# A minibinder against a putative enoyl-ACP reductase II

Our starting design is a 66-residue minibinder that lays its second and third helices against a largely helical surface. That surface belongs to a putative enoyl-[acyl-carrier-protein] reductase II from Moraxella equi, shown here as what may be a single domain.

The target: MLDNGADMVAVGTAFLTTYESPINPLWKKRLLSATGNDTRLTRLYSGKWARGVVTGYMQDFAQLDNDDLPNYPTLNAMTKSLRAHGATTQNSELMSLWSGVGVADCRDESMSELVARLAGMP

The starting binder: MSKVDRTFNRLISLANQVTPSEAEMFRAVREMVRENPSLPDEDVIKVLRLWIRMMERKIAAQRAAQ

Modelled complex:
């Protein structure tokens, strides 16, 4: 199953960049600068498929997204330290930056502004 | 010395050539693995070999830049 960050993406990517969103500011910054072409499906963090903004970690191991990855419990347990190190050292290239395909619609806005925008209001 | 320990030692040795902070991170992962013996050795080693490949690429890139 997906981690908590991936569960938030399943609710709606546009909500992640609102002022009210609790996600890591580096993750929010990467979402605001990304286009739809900047996301890929990967198993490299947990061993389970999730979509996120392409990171240096993903690029380094892109050719290994197939049968060579270990099972979910072990890979996810070990990469938690990698993701935490990335967050602590402000290196988003090690973080799991979960995102849906509609990432280009992310804006730096309040929840109220987003809801109005989704309802067709100016 | 177990195969897991030997593989961690290889990874940490390579990481020290790139940056000490990454070596410290890998030592912390080693302690987490030691505290979680239910993680199968073969799965741990597969992850370590991925990370070793990453360190080897970084070392090669540093040498090419010289």
């Amino acid at each position: 199953m997906l981690d908590n960050g991936a569960d938030m993406v399943a609710v709606g990517t546009a909500f992640l960049t609102t002022y009210e969103s609790p996600i890591n500011p580096l993750w929010k910054k990467r979402l605001l600068s990304a286009t739809g072409n900047d996301t890929r499906l990967t198993r490299l963090y947990s061993g389970k498929w999730a979509r996120g903004v392409v990171t240096g970690y993903m690029q380094d191991f892109a050719q290994l997204d197939n049968d060579d990855l270990p099972n979910y419990p072990t890979l996810n347990a070990m990469t938690k330290s990698l993701r935490a190190h990335g967050a602590t050292t402000q290196n988003s290239e090690l973080m799991s930056l979960w995102s849906g395909v509609g990432v280009a619609d992310c804006r730096d806005e309040s929840m109220s502004e987003l809801v109005a925008r989704l309802a067709g209001m100016p | 010395m177990s195969k897991v320990d030997r593989t961690f030692n290889r990874l940490i040795s390579l990481a020290n050539q790139v940056t000490p902070s990454e070596a410290e991170m890998f030592r912390a992962v080693r302690e987490m693995v030691r505290e979680n013996p239910s993680l199968p050795d073969e799965d741990v080693i597969k992850v370590l070999r991925l990370w070793i490949r990453m360190m080897e690429r970084k070392i090669a890139a540093q040498r090419a830049a010289q």

The target's Met78 sits at the center, surrounded by the binder's Val29, Met32, Val33, Val44, Val47, Leu48 and Trp51. On one side, binder Met25 rests against target Leu82 and His85. On the other, helix 3 runs past the target's Pro70 toward its Leu64, Phe61 and Asp60.

All the structures and outcomes we discuss are computed, and none is measured. Each variant carries one or more binder mutations and is compared with the best design so far, which we call the reference.

## The Leu94 edge and the Met78 center

We begin in helix 2 with Glu22Phe, which is predicted to stabilize the complex. The glutamate has no lasting contact with the target, whereas the phenylalanine reaches the target's Leu94. An aromatic ring can shield that leucine from water in a way a carboxylate cannot, so the gain plausibly comes from extending the nonpolar interface. This variant becomes the reference.

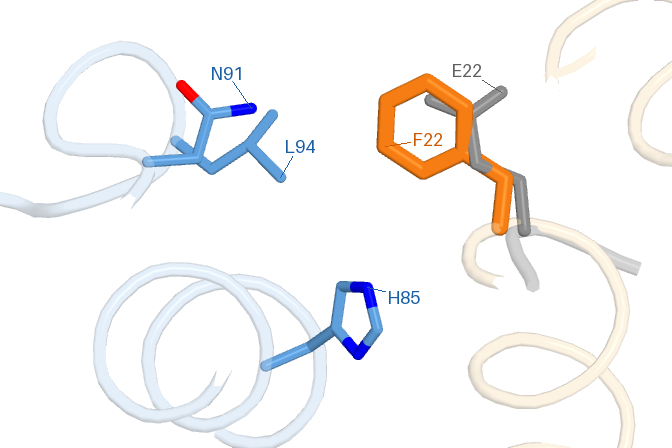
Glu22Phe near target His85, Asn91 and Leu94, with the old side chain in gray, the new one in orange and target residues in blue. In every panel, a dashed line is a polar contact in that particular model; the text counts only contacts that most of the models share.

In helix 3, Trp51Phe is predicted to stabilize the complex greatly. The smaller ring keeps the target's Met78 and Thr79 but lets go of its Leu82, which binder Met54 picks up. Binder Leu50 trades target Leu64 for Tyr57, and binder Arg57 gains target Phe61. Perhaps removing the bulky indole lets the helix settle more comfortably. The reference now carries both Phe22 and Phe51.

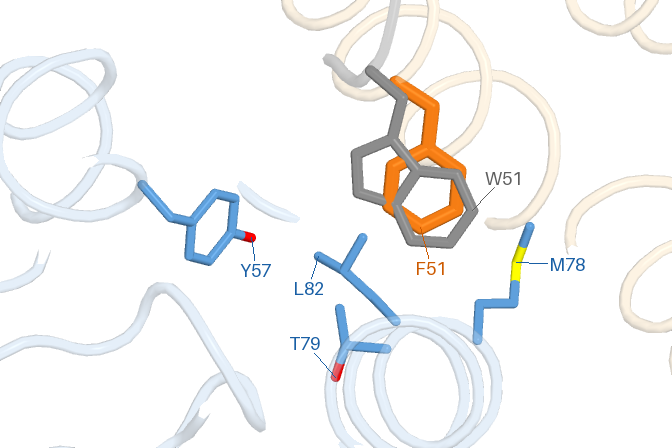
Trp51Phe with target Tyr57, Met78, Thr79 and Leu82.

## Helix 3 along Phe61, Leu64 and Pro70

Together, Val44Ile, Leu50Ile and Arg57Lys leave predicted stability about where it is. Ile44 meets the target's Met78 just as valine does. Ile50 holds on to target Phe61 while exchanging Tyr57 for Leu64. Lys57 still touches target Asp60, but without the arginine's salt bridge or its contact with Phe61. These conservative changes may each matter little, or they may offset one another. We keep the reference.

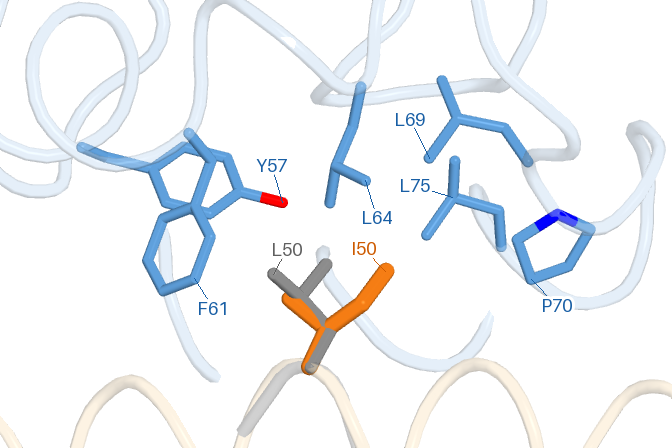
Leu50Ile with target Tyr57, Phe61, Leu64, Leu69, Pro70 and Leu75.

Leu50Glu is predicted to destabilize the complex severely. The leucine lies against the target's Tyr57 and Phe61; the glutamate instead lies by its Leu64 and Leu69, close to the negative charge of its Asp67. Binder Phe51 also loses target Met78. The likely cost is twofold: a carboxylate among oily side chains, and repulsion between like charges.

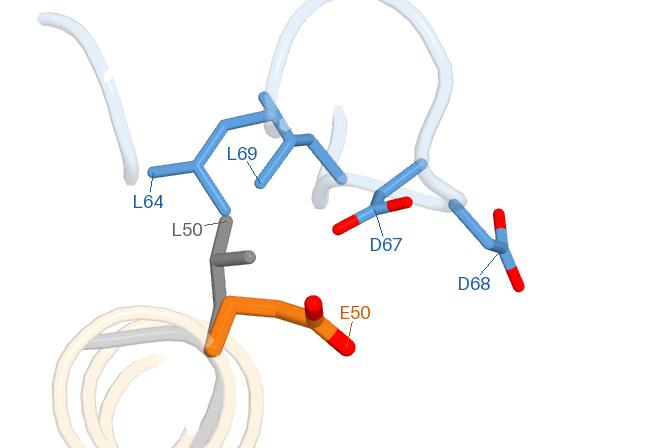
Leu50Glu with target Leu64, Asp67, Asp68 and Leu69, the old binder overlaid on the new pose.

On its own, Val44Ile makes no appreciable difference to predicted stability. Both branched, nonpolar side chains touch the target's Met78, and the extra carbon finds no new partner. The reference keeps its valine.

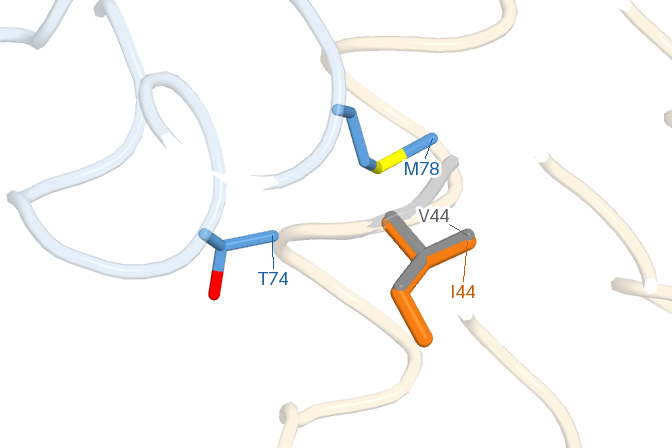
Val44Ile beside target Thr74 and Met78.

With Phe51Tyr, we get a large predicted destabilization. The ring leaves the target's Met78 and Thr79 for its Phe61 and Leu64, and forms a hydrogen bond with its Tyr57. The whole binder shifts, pulling its Phe22 off target His85 and Leu94. The original site seems to have no good place for the hydroxyl, and the new hydrogen bond apparently cannot repay the lost packing.

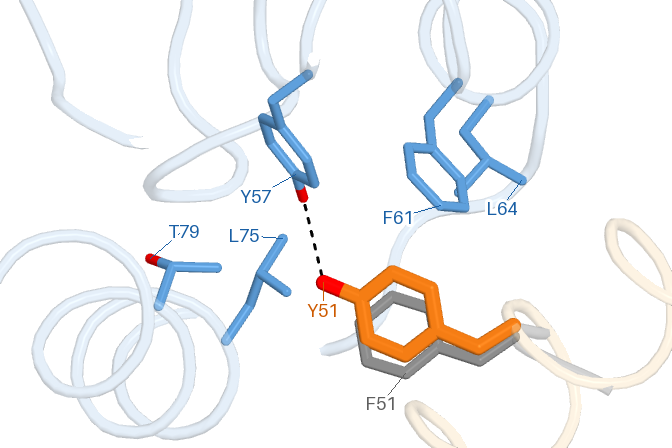
Phe51Tyr with target Tyr57, Phe61, Leu64, Leu75 and Thr79, the old binder overlaid on the new pose.

Lys46Tyr, too, is predicted to destabilize the complex strongly. The lysine touches the target's Pro70 and forms a salt bridge with its Asp68. Tyrosine reaches both residues and hydrogen-bonds to the Asp68 backbone, but it offers no positive charge. The binder moves, and its Phe22 again loses target His85 and Leu94. A flexible, charged side chain probably suits this acidic loop better than a rigid ring.

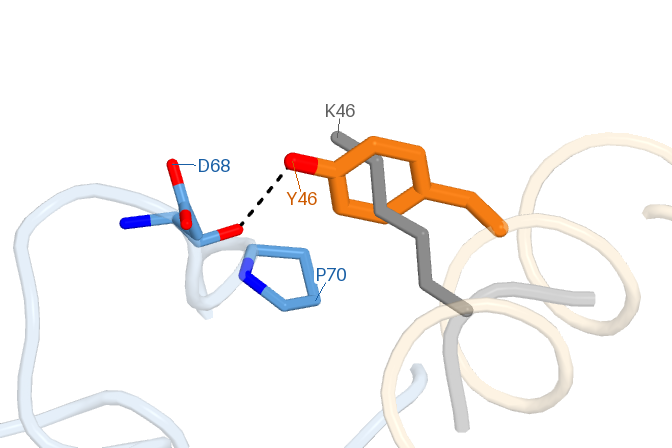
Lys46Tyr against target Asp68 and Pro70.

## The binder's loop and helix 2

Pro40His, in the loop between helices 2 and 3, is predicted neither to stabilize nor to destabilize the complex noticeably. The proline only grazes the target's Thr74, and the histidine finds no consistent partner. There seems to be little at stake here, and the reference stays as it is.

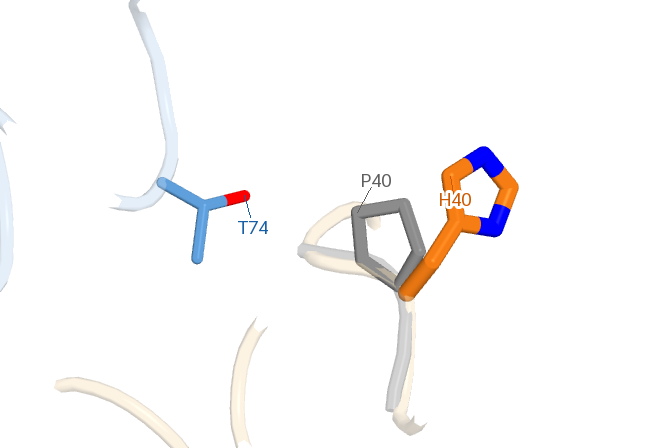
Pro40His near target Thr74.

Back in helix 2, the prediction for Phe22Tyr is a sharp destabilization. The phenylalanine rests on the target's His85 and Leu94. Tyrosine retains Leu94 but gives up His85, touching the target's Phe61 and hydrogen-bonding to its Asp60. In the shifted pose, binder Phe51 comes off target Met78. As at position 51, a hydroxyl appears to favor another arrangement at the expense of central packing.

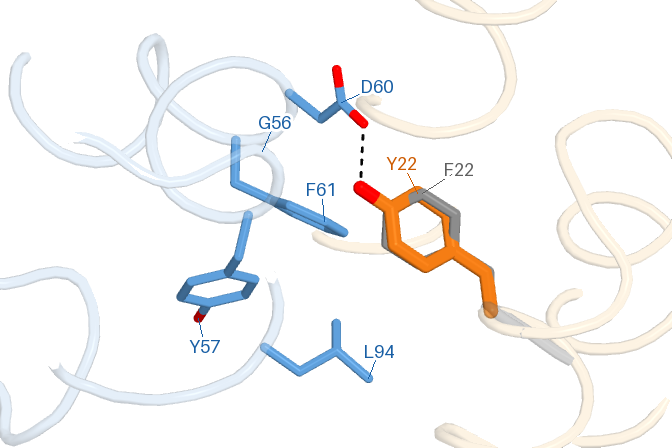
Phe22Tyr with target Gly56, Tyr57, Asp60, Phe61 and Leu94, the old binder overlaid on the new pose.

Combining Leu39Met, Leu50Val and Phe51Tyr is predicted to destabilize the complex heavily. The binder repositions: residue 39 moves from the target's Thr74 to its Met78, and residue 50 from its Tyr57 and Phe61 to Leu64 and Pro70. Tyr51 once more abandons target Met78 and Thr79 and hydrogen-bonds to target Tyr57. Since Phe51Tyr alone fares similarly, it may be enough to explain the result, and we learn little about the other two mutations.

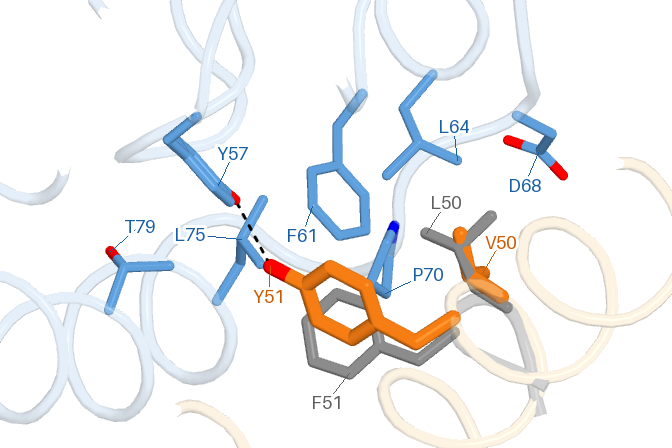
Phe51Tyr and Leu50Val with target Tyr57, Phe61, Leu64, Asp68, Pro70, Leu75 and Thr79, the old binder overlaid on the new pose.

A variant with Met25Gln, Leu39Ile and Val44Pro is also predicted to destabilize the complex greatly. In the reference, Met25 covers the target's Ser81, Leu82 and His85, Leu39 meets its Thr74, and Val44 its Met78. The variant cannot be placed with confidence, so we have no new contacts to read. Glutamine makes a nonpolar contact polar, and proline can disturb a helix, but we cannot assign the loss to any one mutation.

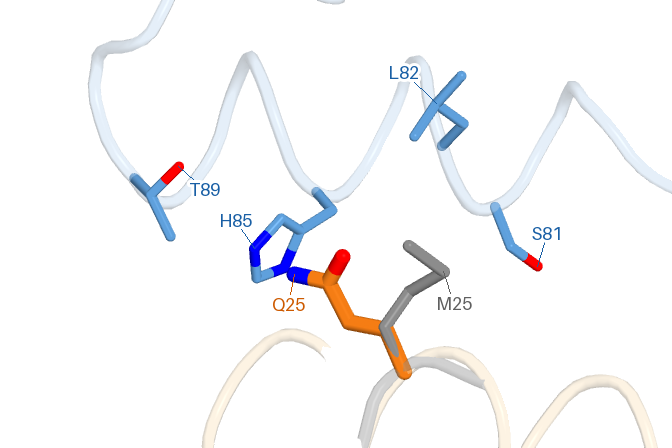
Met25Gln with target Ser81, Leu82, His85 and Thr89, the variant overlaid on the earlier design's pose.

Ser21Thr, in helix 2, brings a large predicted destabilization. Either side chain merely brushes the target's His85, so the local contacts do not explain it. Elsewhere, binder Phe22 loses target His85 and Leu94, and binder Met25 loses target Ser81, while binder Lys58 gains a salt bridge with target Asp60. Threonine's branch might disturb the helix, though that is only a guess.

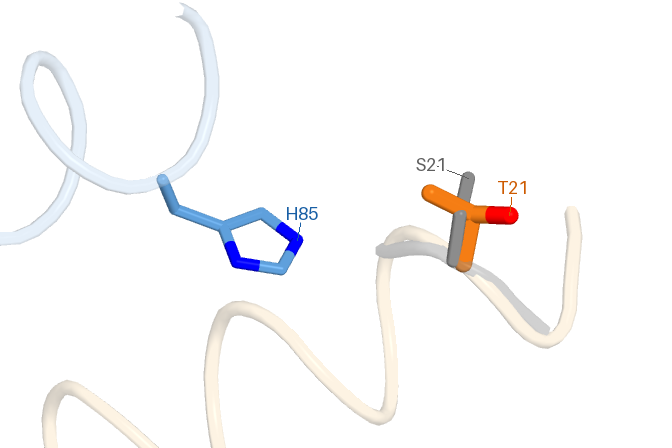
Ser21Thr near target His85, the old binder overlaid on the new pose.

## Helix 3 over Pro70, Leu75 and Phe61

Val47Gln is predicted to destabilize the complex substantially. The valine nestles among the target's Pro70, Leu75 and Met78, and glutamine keeps Pro70 and Met78 but loses Leu75. Nearby, binder Phe51 loses target Thr79. A longer side chain ending in a polar amide is probably hard to accommodate in this close, nonpolar setting.

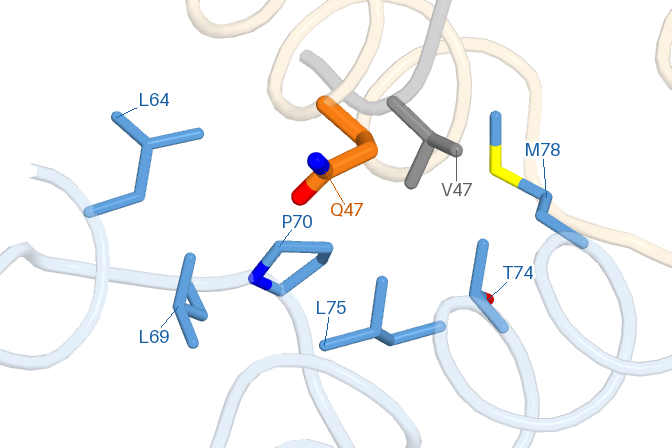
Val47Gln with target Leu64, Leu69, Pro70, Thr74, Leu75 and Met78.

Taken alone, Leu50Ile leaves the predicted stability of the complex essentially unchanged. The side chain stays on the target's Phe61 and swaps its Tyr57 for Leu64, while binder Arg57 slips off Phe61. Set beside the glutamate result, this suggests that nonpolar character matters more here than the exact branching. The reference keeps Leu50.

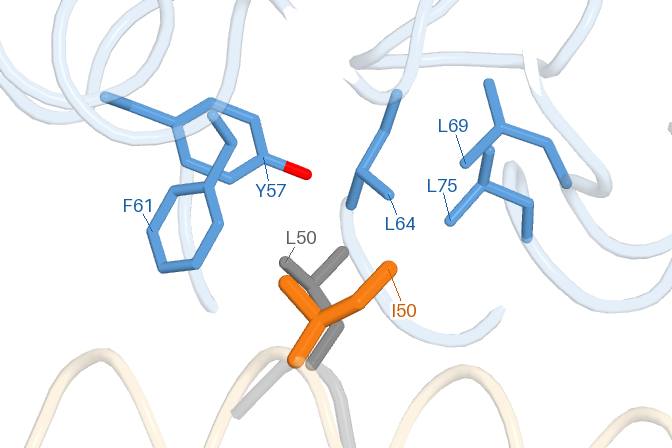
Leu50Ile with target Tyr57, Phe61, Leu64, Leu69 and Leu75.

For Asp43Trp, the predicted destabilization is severe. The aspartate sits against the target's Pro70 and Thr74, and with tryptophan there is no reliable placement of the binder. The indole may simply be too large for the space. An aspartate near the start of a helix can also support the helix itself, and we cannot separate these explanations.

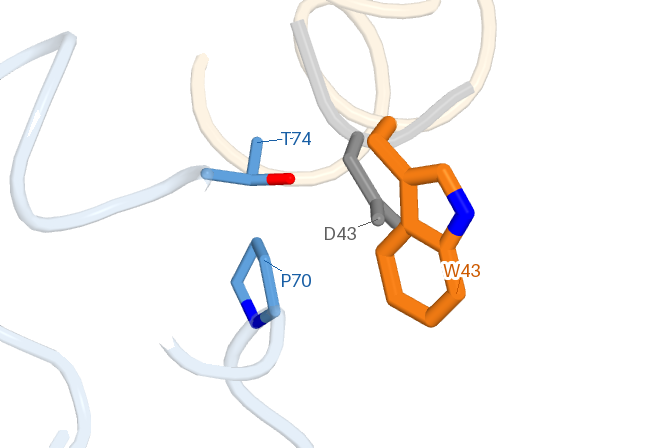
Asp43Trp beside target Pro70 and Thr74.

Val47Tyr is predicted to destabilize the complex by a wide margin. Tyrosine touches the same target residues as valine, namely Pro70, Leu75 and Met78, yet the binder shifts. Its Phe22 moves from target His85 and Leu94 to Asp60 and Phe61. The ring presumably acts as a wedge, preserving the local contacts while displacing distant ones.

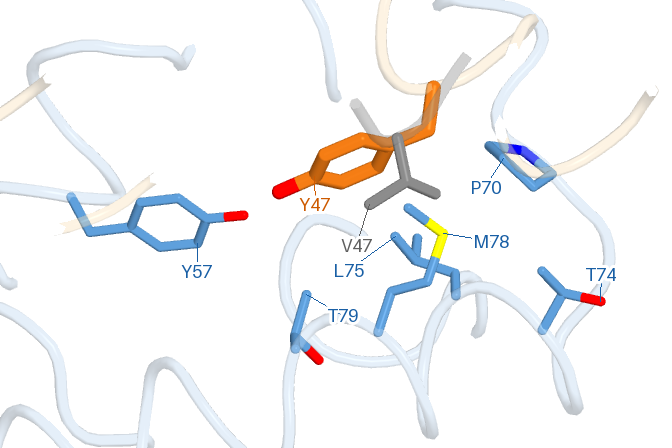
Val47Tyr with target Tyr57, Pro70, Thr74, Leu75, Met78 and Thr79.

The combination of Val44Ile, Val47Ala and Leu50Ile is predicted to stabilize the complex. Ile44 stays on the target's Met78, and Ile50 meets its Phe61 and Leu64. Ala47 retains only Met78, releasing target Pro70 and Leu75, so the gain is not a matter of touching more residues.

Each isoleucine is neutral alone, which makes relief of crowding at position 47 an attractive idea, consistent with the glutamine and tyrosine results. But we have not seen alanine alone, so the credit belongs to the combination. All three mutations enter the reference.

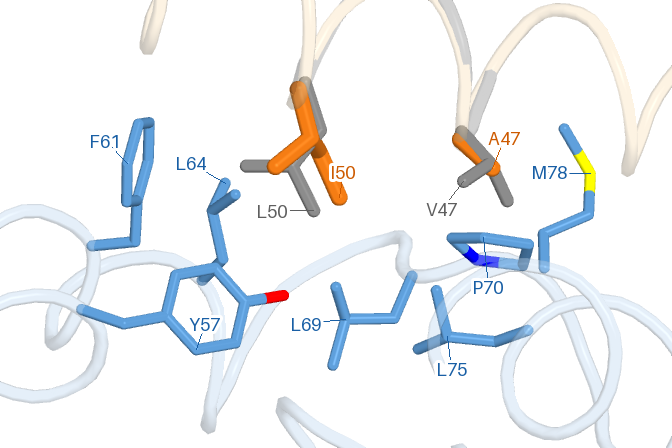
Leu50Ile and Val47Ala with target Tyr57, Phe61, Leu64, Leu69, Pro70, Leu75 and Met78.

## The aromatic sites and the Met78 rim

Against this new reference, Phe22Tyr, Ala47Val and Phe51Tyr together are predicted to destabilize the complex greatly. Val47 regains the target's Pro70 and Leu75. Tyr22 hydrogen-bonds to target Asp60 and Tyr51 to target Tyr57, and both leave the phenylalanines' sites for target Phe61 as the binder shifts. Each tyrosine is costly alone in the previous reference, so this variant cannot tell us what the valine contributes.

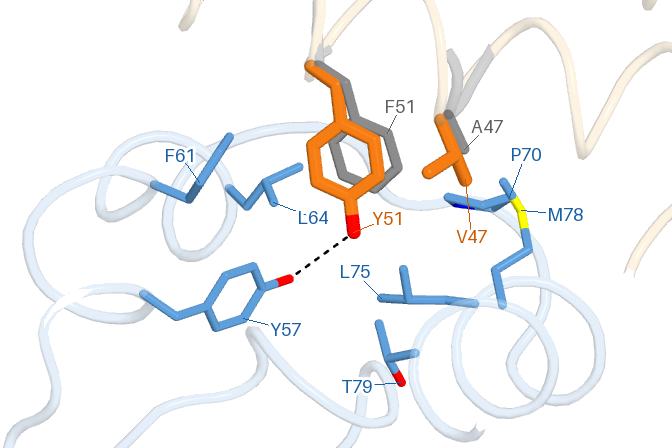
Phe51Tyr and Ala47Val with target Tyr57, Phe61, Leu64, Pro70, Leu75, Met78 and Thr79, the old binder overlaid on the new pose.

In helix 2, Met32Phe is predicted to destabilize the complex. Methionine spans the target's Ala77 and Met78, while phenylalanine reaches only Ala77. Both are nonpolar, so shape is the likely issue: a flexible chain can bend around Met78 where a flat ring cannot. The reference keeps Met32.

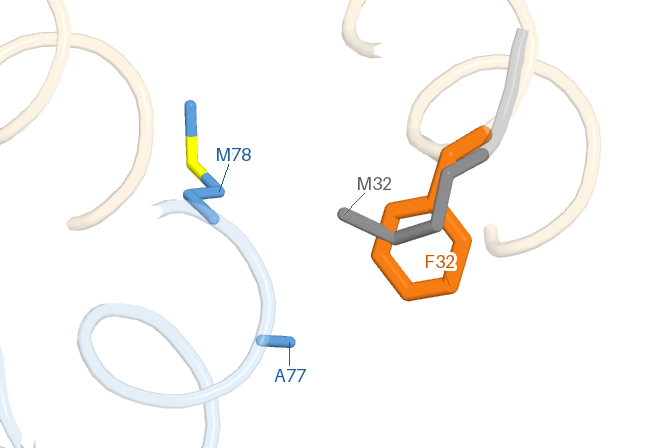
Met32Phe beside target Ala77 and Met78.

## What this surface asks of a binder

The best design overall carries Glu22Phe, Val44Ile, Val47Ala, Leu50Ile and Trp51Phe. Its modelled interface is confident, and it is predicted to form a far more stable complex than the starting design.

Its sequence: MSKVDRTFNRLISLANQVTPSFAEMFRAVREMVRENPSLPDEDIIKALRIFIRMMERKIAAQRAAQ

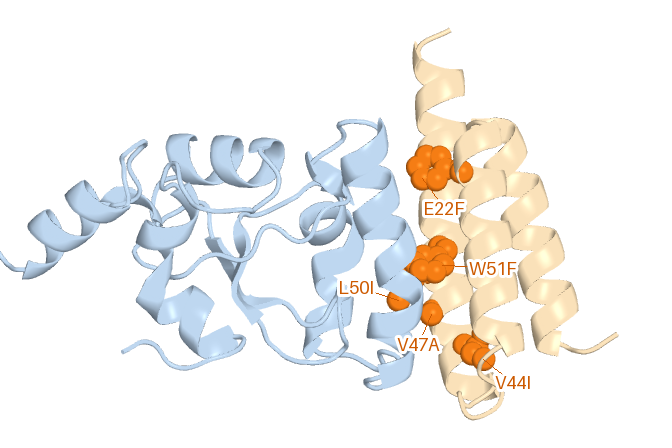
The whole final complex, with the target in pale blue, the binder in pale orange and the side chains that differ from the start as orange spheres.

The predictions favor a snug, nonpolar cradle for the target's Met78, built from binder Val29, Met32, Val33, Ile44, Ala47, Leu48 and Phe51. Within it, they prefer phenylalanine to tryptophan at 51, flexible methionine to phenylalanine at 32, and a small side chain at 47. Valine or isoleucine serves at 44.

On one flank, the predictions favor binder Phe22 against target His85 and Leu94, with Met25 alongside on target Ser81, Leu82 and His85. On the other, they favor leucine or isoleucine at 50, which joins binder Met54 on target Phe61. At the rim, binder Lys46 pairs with target Asp68 and is worth keeping, while the salt bridge from binder Arg57 to target Asp60 looks less essential.

They disfavor tyrosine at binder positions 22, 46 and 51, even though it makes a hydrogen bond at each. They also argue against negative charge at 50, long or bulky side chains at 47, tryptophan at 43 and, for unclear reasons, threonine at 21. Above all, they favor side chains that fit their own site while letting both helices stay seated.